Student: How does a nanobody grip a surface that mixes acidic helices with loops bearing prolines, leucines and basic side chains? The target is a 2Fe-2S ferredoxin-type domain-containing protein from Myxococcales.

Target sequence: MPEITFESSDGSQKKTVNAPEGGALADLCDDHAAPIPFSCRSASCATCHIEVIEGADALLPPEEEELDVLDAVCSKPPKYRLACCAKLRAGAGKVIVRAQNEY

Starting nanobody: EVQLVESGGGLVQAGGSLRLSCAASGFTISDYTAYWYRQAPGKEREWVAAIFSSGKTYYADSVKGRFTISRDNSKNTVYLQMNSLKPEDTAVYYCNVALRLSSYDYEDYWGQGTQVTVSS

Here is the predicted structure of the unmutated complex.
């Protein structure tokens, strides 16, 4: 079942979304009130920094701007991503991501 | 018609080198980011290298210093030079490009893969 689980940074909140067509993680979070904080939404900050717990290859790989921000916070893909830059591939399996920041 | 075709895989002894090619057709590969992935039997597919449209490169820590991604725009081809190969580099290697059609839409293209086998 193609699903993505969004977890808050302390693990106290979780939201699981069925997304068989894939989609931008920011849109999935907005549509379902997932516990991932956002600010710039344009790869200019690291508020939406996430750890990919499971299913990293189900996300489109990062572009240069995302990598620059991840490097600035000493993080490396595919384990770490920016949710505002991430897109879930259509037909993806199980994916679990966890916020690294709080609102 | 968009196609990506990998070649250059084979059997090589540990410490040896191989050069993989990813020939693109139907689009200009230098306008997009090209990625190399690999997948070993029983393991998850992992991203190992990227070359951006700017020409900048990125490598996974497991291959940094041993692998070099490059591009020949006149041949519309991306290369992966693999040096100091280890048995743990044994995998099928895939070329990947995501062609973004709009802010909402993309087409995700993969080559067929080329087998690299590193023996001791």
């Amino acid at each position: 079942m193609p699903e993505i689980t969004f977890e808050s940074s302390d693990g106290s909140q979780k939201k699981t979304v069925n997304a068989p067509e894939g989609g931008a993680l920011a849109d999935l979070c907005d549509d379902h009130a997932a516990p991932i904080p956002f600010s710039c939404r344009s790869a200019s900050c690291a508020t939406c920094h996430i750890e990919v717990i499971e299913g990293a290859d189900a996300l489109l790989p990062p572009e240069e701007e995302e990598l620059d921000v991840l490097d600035a916070v000493c993080s490396k893909p595919p384990k770490y991503r920016l949710a505002c830059c991430a897109k879930l591939r259509a037909g993806a399996g199980k994916v679990i991501v966890r916020a690294q920041n709080e609102y | 018609e968009v196609q990506l075709v990998e070649s250059g895989g084979g059997l090589v002894q540990a410490g040896g080198s191989l050069r993989l090619s990813c020939a693109a057709s139907g689009f200009t590969i230098s306008d997009y980011t090209a990625y190399w992935y690999r997948q070993a039997p029983g393991k998850e597919r992992e991203w190992v290298a990227a070359i951006f449209s700017s020409g900048k490169t990125y490598y996974a820590d497991s291959v940094k210093g041993r692998f070099t991604i490059s591009r020949d725009n006149s041949k519309n081809t991306v290369y992966l030079q693999m040096n100091s190969l280890k048995p743990e580099d044994t995998a099928v290697y895939y070329c990947n490009v995501a062609l973004r059609l709009s802010s909402y839409d993309y087409e995700d293209y993969w080559g067929q893969g080329t087998q690299v086998t590193v023996s001791s």

Tutor: Burying a charge is costly without a partner, so both shape and charge matter. Every structure and binding effect here is a computational prediction, not a measurement. Numbering runs sequentially along each chain.

Student: In the binder, CDR2's Lys56 forms a salt bridge with target Glu64, while CDR3's Arg100 pairs with target Glu63 but sits near Lys87. After K56R+R100Y, is binding more or less avid?

Tutor: Apparently neither; predicted binding is about unchanged, so the starting design remains the current lead. Arg56 extends its salt bridges to target Asp68 and Asp71, and Tyr100 rests against target Leu60 and Lys87. Losing the Glu63 pairing may offset those gains.

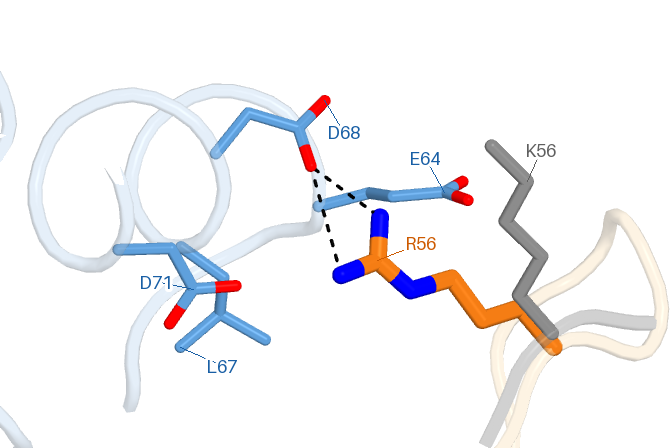
K56R near target Glu64, Leu67, Asp68 and Asp71, with the old side chain gray, the new one orange and target residues blue. The close-ups each come from a single predicted structure, whose polar contacts are dashed; the description keeps to bonds found in a majority of the models.

Student: In CDR3, Asp105 has no steady contact and Asp108 pairs with target Arg89. Should D105Y+D108E go into affinity maturation?

Tutor: No; predicted binding falls sharply, and the candidate finds no reliable placement. Glutamate keeps the charge but reaches further, which might disturb the pairing, though Tyr105 could equally be responsible.

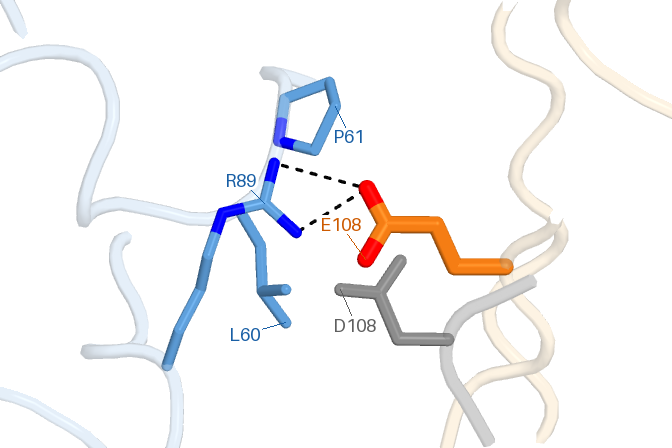
D108E beside target Leu60, Pro61 and Arg89.

Student: CDR1's Thr33 hydrogen-bonds to target Glu63. Is T33V+D108E, again changing Arg89's partner, likely to strengthen binding?

Tutor: No, it is predicted to weaken it greatly, leaving the docking uncertain. Valine resembles threonine in shape but has no hydroxyl to offer Glu63. Both this candidate and the previous one carry D108E, but neither isolates it.

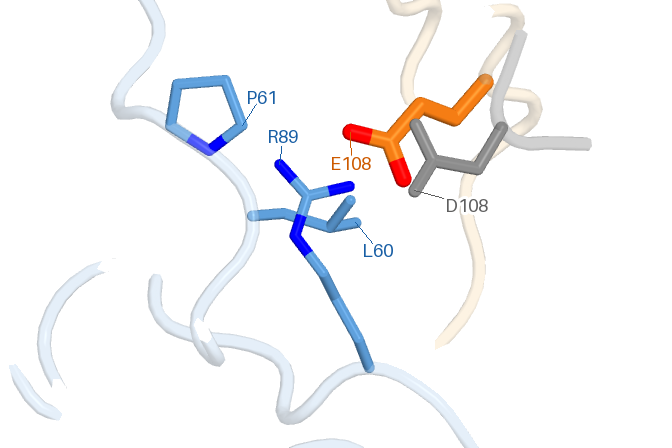
D108E laid onto the earlier pose, near target Leu60, Pro61 and Arg89.

Student: CDR1's Tyr35 lies against target Pro61 and hydrogen-bonds to Pro62's backbone; CDR3's Ser103 makes a backbone hydrogen bond to target Lys87. Where does Y35N+S103D land relative to the current lead?

Tutor: Above it in predicted binding, so both substitutions carry forward. Asn35 still touches Pro61, while Asp103 has no steady partner. Binder Arg45 gains contact with target Asp57, although binder Tyr37 leaves Pro61 and Lys56 loses its Glu64 salt bridge. A smaller residue 35 may let the surfaces settle differently, but the contacts don't clearly explain the gain.

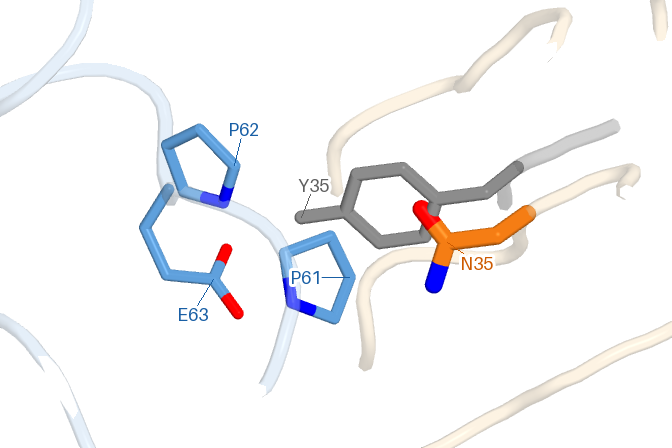
Y35N beside target Pro61, Pro62 and Glu63.

Student: CDR2's Ser54 hydrogen-bonds to target Glu64, and CDR3's Asn96 just grazes target Pro61 and Arg89. After S54K+N96D, is binding more or less avid?

Tutor: Far less, by prediction, with no dependable binding arrangement. Both new charges look complementary, but lysine may be too long for serine's place, and aspartate may be costly to bury beside a proline.

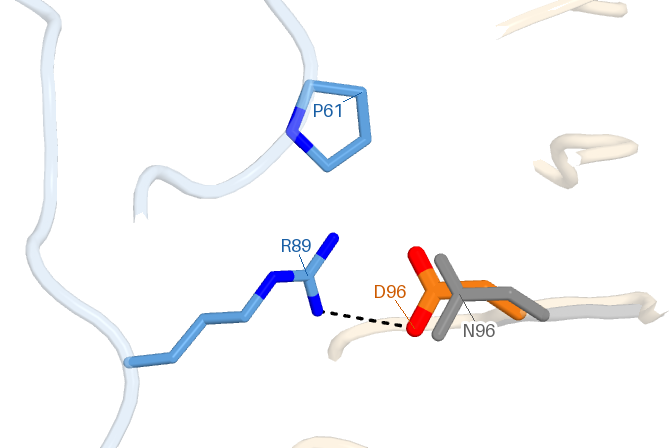
N96D near target Pro61 and Arg89.

Student: CDR3's Tyr106 leans on target Leu60 and hydrogen-bonds to the backbone of Leu88 and Ala90. Should N96W+Y106F, which also replaces the lightly touching Asn96, go into maturation?

Tutor: No; it seems to undermine modelled binding severely, and no convincing complex emerges. Phenylalanine lacks the hydroxyl for such bonds, and tryptophan may crowd position 96.

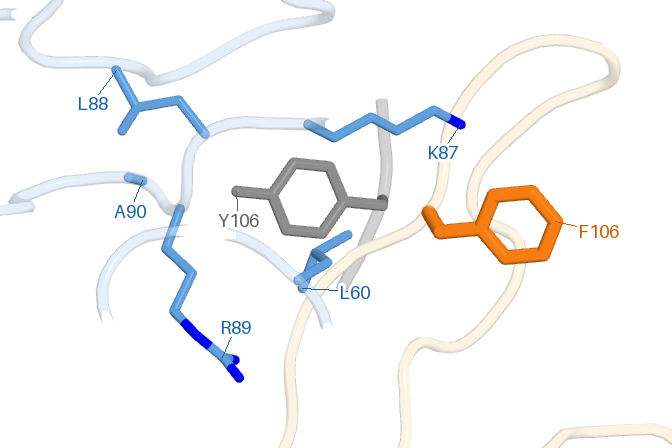
Y106F laid onto the earlier pose, near target Leu60, Lys87, Leu88, Arg89 and Ala90.

Student: Binder Lys56 now touches target Glu64 and pairs with Asp68, while binder Arg100 sits near target Lys87 without its Glu63 salt bridge. Is K56R+R100Y likely to strengthen binding here?

Tutor: Yes, the prediction improves, and this becomes the current lead. Arg56's broad guanidinium group engages target Glu64, Asp68 and Asp71, while Tyr100 lies against target Leu60, Glu63 and Lys87. The same pair was neutral earlier; plausibly, replacing Arg100 now removes repulsion without sacrificing a salt bridge.

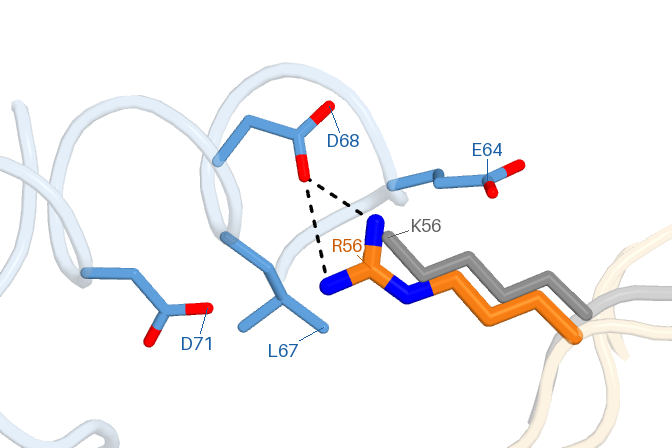
K56R facing target Glu64, Leu67, Asp68 and Asp71.

Student: Binder Asp108 touches target Leu60 and pairs with Arg89, and Asn96 still skims Pro61 and Arg89. Where does N96S+D108Q land?

Tutor: Far below the current lead in predicted binding, with its position unresolved. Neutral glutamine cannot form the salt bridge, a plausible cause, though Ser96 may contribute.

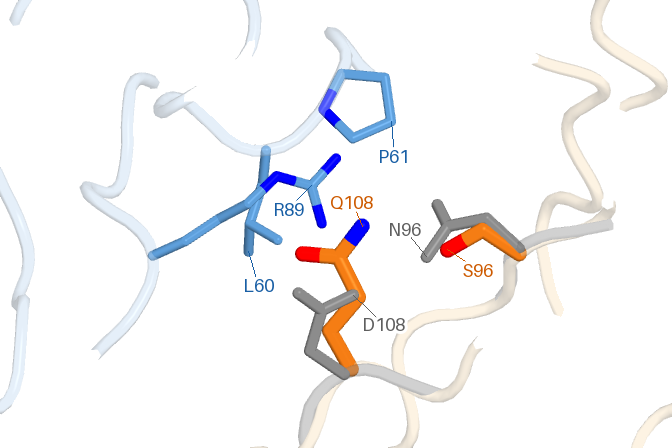
D108Q and N96S laid onto the earlier pose, near target Leu60, Pro61 and Arg89.

Student: CDR2's Phe52 covers target Glu63, Glu64 and Leu67, and binder Tyr100 meets Leu60, Glu63 and Lys87. After F52R+Y100H, is binding more or less avid?

Tutor: Much less, in the prediction, and no trustworthy fit appears. Despite the nearby acids, position 52 may need a flat, nonpolar face against Leu67 and the glutamates' carbon chains. Histidine also offers less surface than tyrosine.

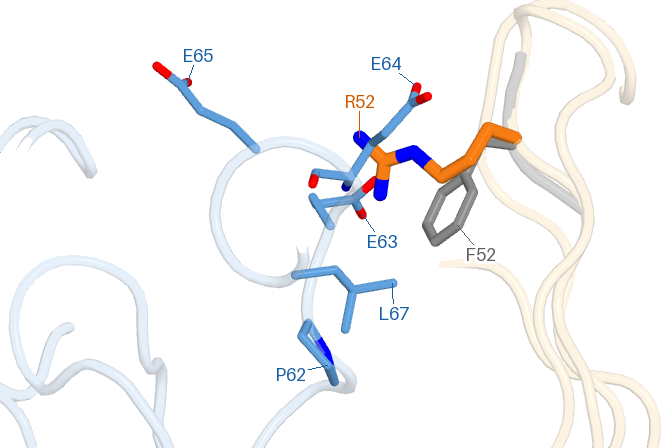
F52R near target Pro62, Glu63, Glu64, Glu65 and Leu67.

Student: Binder Asn35 touches target Pro61. Should N35Y+F52A, also changing that ring over Leu67, go into maturation?

Tutor: No; expected binding drops steeply, without a settled orientation. Alanine probably leaves a gap where the ring sat, and the restored Tyr35 may add to the loss.

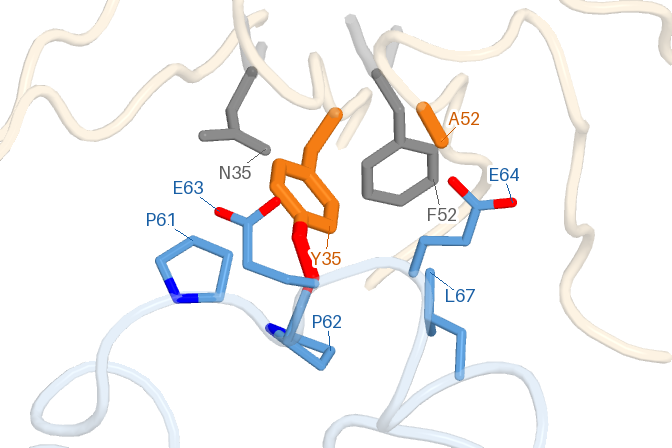
F52A and N35Y near target Pro61, Pro62, Glu63, Glu64 and Leu67.

Student: Binder Ser54 bonds to target Glu64, and Tyr100 spans target Leu60, Glu63 and Lys87. Is S54A+Y100D likely to strengthen binding?

Tutor: No, it is predicted to weaken it. Ala54 scarcely reaches Glu64. Asp100 gains a salt bridge to Lys87 but gives up the ring's contacts, and CDR3's backbone-directed hydrogen bonds shift. The new pairing apparently cannot cover the losses.

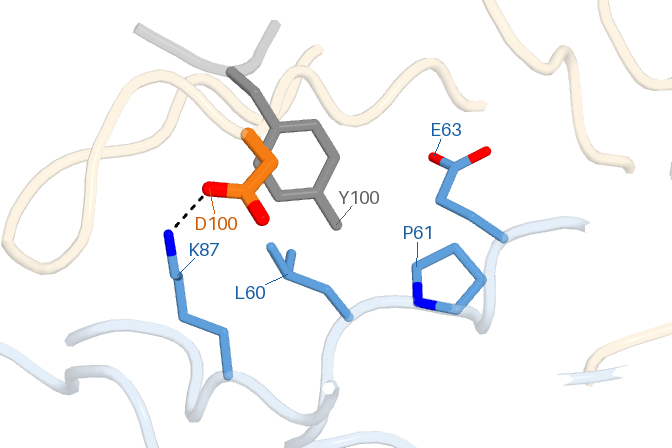
Y100D near target Leu60, Pro61, Glu63 and Lys87.

Student: CDR2's Tyr58 rests on target Leu67, and CDR3's Tyr104 on target Asp27. Where does Y58M+Y104I land?

Tutor: Far below the current lead, as modelled. Met58 reaches Leu67 and Pro77, but Ile104 hardly meets Asp27, and framework Trp47 loses target Pro61, Pro62 and Pro77. Rings stack well on prolines, so that loss could be expensive.

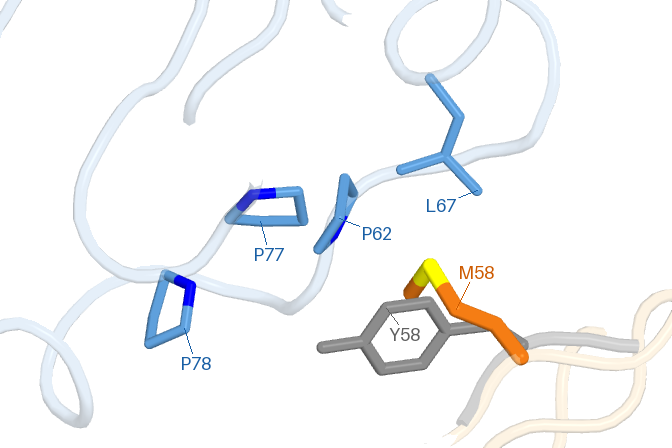
Y58M near target Pro62, Leu67, Pro77 and Pro78.

Student: Binder Phe52 covers target Glu63, Glu64 and Leu67, and Arg56 pairs with target Glu64, Asp68 and Asp71. After F52I+R56F, is binding more or less avid?

Tutor: Far less, computationally, with no credible docking. Phe56 cannot form salt bridges, and branched isoleucine may be a poor stand-in for a flat ring.

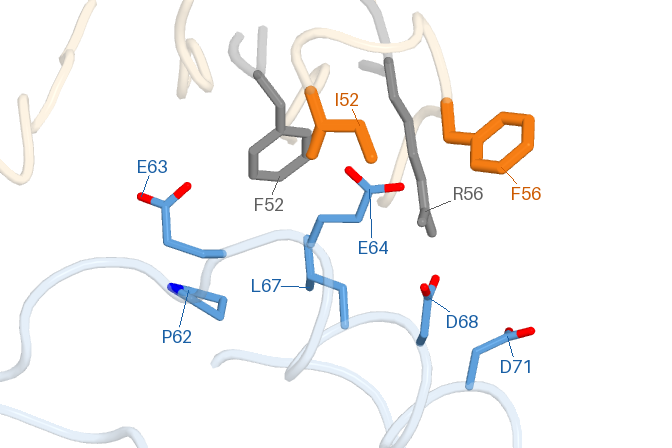
F52I and R56F near target Pro62, Glu63, Glu64, Leu67, Asp68 and Asp71.

Student: Should N35Y+R56K go into maturation? It reverts binder Asn35, against target Pro61, and Arg56, against those acids.

Tutor: No; it seems to undermine predicted binding. Tyr35 hydrogen-bonds to the backbone of target Pro61 and Pro62, but Lys56 keeps a salt bridge only with Asp68, and binder Tyr100 loses target Glu63. Lysine's narrower reach may outweigh the added bonds.

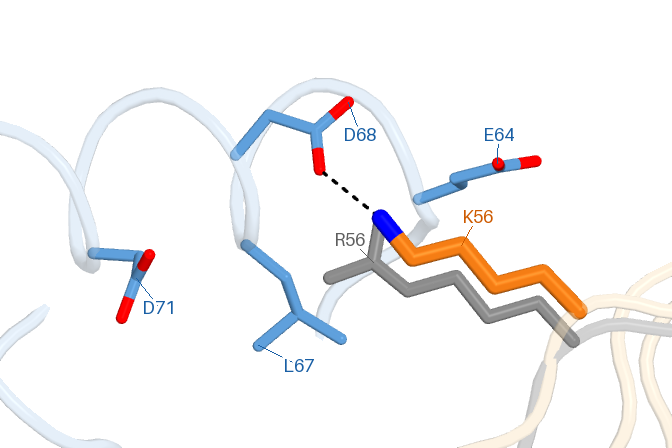
R56K facing target Glu64, Leu67, Asp68 and Asp71.

Student: Is R56K+Y100E likely to strengthen binding? It changes the same binder arginine and the ring against target Leu60, Glu63 and Lys87.

Tutor: No, the predicted loss is large. Lys56 touches target Glu64 without any salt bridge, and binder Trp47 loses its proline contacts. Glu100 pairs with Lys87, but, like aspartate, may be unwelcome so near Glu63.

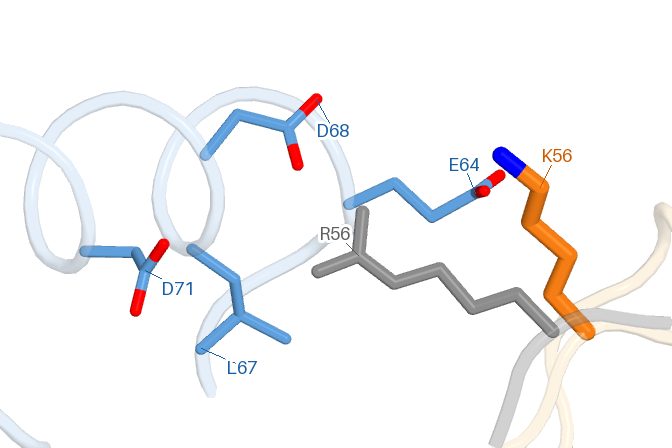
R56K beside target Glu64, Leu67, Asp68 and Asp71.

Student: Binder Asn96 only brushes target Pro61 and Arg89, and Asp103 only brushes Lys87. Where does N96A+D103E land?

Tutor: Far below the current lead in predicted binding. The nanobody docks differently: Ala96 has no steady contact, while Glu103 meets target Lys14 and bonds backbone to backbone with Thr16. The faint original contacts don't explain this; Asn96 might help shape CDR3.

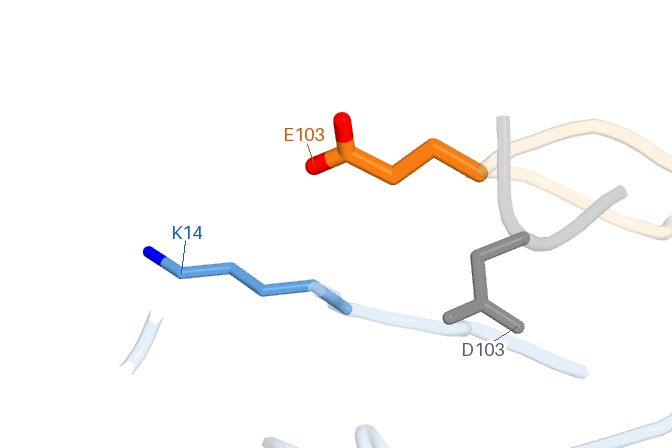
D103E near target Lys14, with the old binder laid onto the new pose.

Student: CDR3's Ala98 touches target Leu60, and Asp108 touches Leu60 and pairs with Arg89. After A98V+D108E, is binding more or less avid?

Tutor: More avid, by prediction, making this the current lead. Val98 reaches both Leu60 and Pro61, and Glu108 lies along Arg89, keeping the salt bridge. Binder Tyr58 and Tyr59 gain contacts with target Lys76, though Tyr100, Tyr106 and Trp110 each give something up. Valine may fill a nonpolar gap. D108E appeared in poor candidates earlier, so its effect may depend on context, or its companions may have caused those losses.

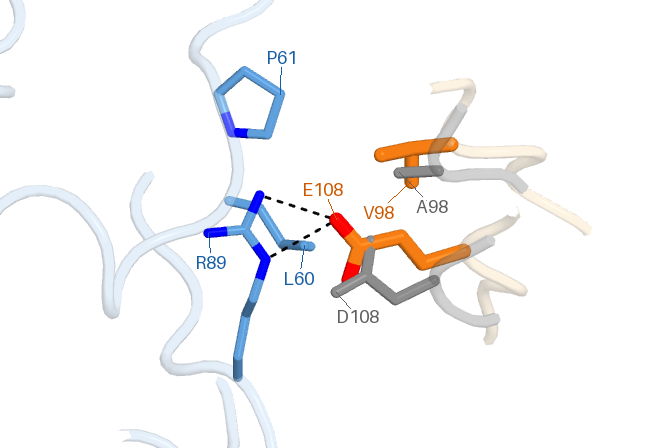
D108E and A98V near target Leu60, Pro61 and Arg89.

Student: Binder Thr33 hydrogen-bonds to target Glu63; Tyr58 touches target Leu67 and Lys76 and bonds to Pro77's backbone. Should T33N+Y58M go into maturation?

Tutor: No; it seems to reduce modelled binding. Asn33 preserves the Glu63 bond. Met58 touches Leu67 and Pro77 but loses the hydrogen bond, and binder Trp47 trades its usual prolines for Pro78. Both Y58M candidates disturb Trp47, suggesting that Tyr58 helps seat it.

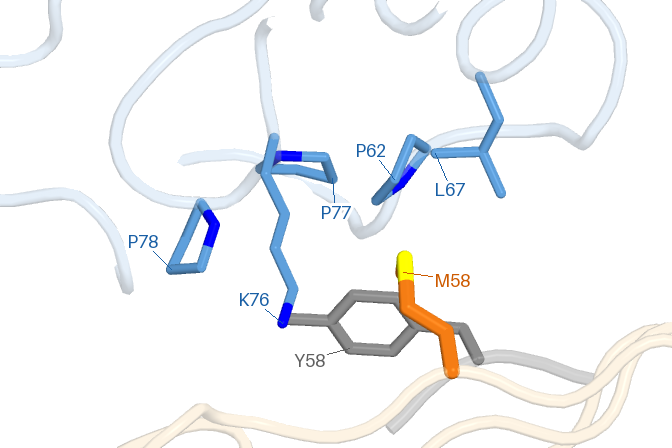
Y58M near target Pro62, Leu67, Lys76, Pro77 and Pro78.

Student: Which design is best overall?

Tutor: The one carrying Y35N+K56R+A98V+R100Y+S103D+D108E. Its predicted binding is far better than the starting design's, and its modelled interface is confident.

Final nanobody: EVQLVESGGGLVQAGGSLRLSCAASGFTISDYTANWYRQAPGKEREWVAAIFSSGRTYYADSVKGRFTISRDNSKNTVYLQMNSLKPEDTAVYYCNVVLYLSDYDYEEYWGQGTQVTVSS

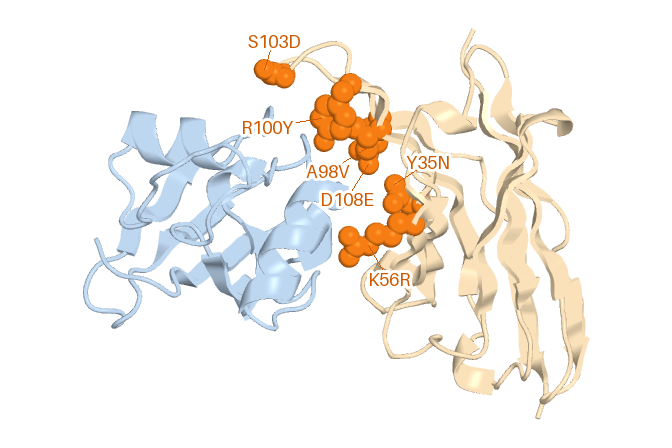
The final complex, target pale blue and binder pale orange, with side chains that differ from the start as orange spheres.

Student: What does this target want from a binder?

Tutor: Substitutions came in pairs, so individual roles are inferred. Along the target's acidic stretch, the predictions favor arginine at binder position 56 for Glu64, Asp68 and Asp71, with small hydrogen-bond donors at 33 and 54 for Glu63 and Glu64. They favor rings at binder positions 47, 52 and 58 over the target's prolines and Leu67, and tyrosines at 100 and 106 beside target Lys87. Around target Leu60 and Pro61, they favor compact Asn35 and Val98, with an acid at binder position 108 for target Arg89.

They discourage trading those rings for charged or nonaromatic side chains, even where a salt bridge is on offer, and removing the charges at 56 or 108. They also favor leaving binder Asn96 alone: it hardly touches the target, yet every candidate replacing it is predicted to bind far worse.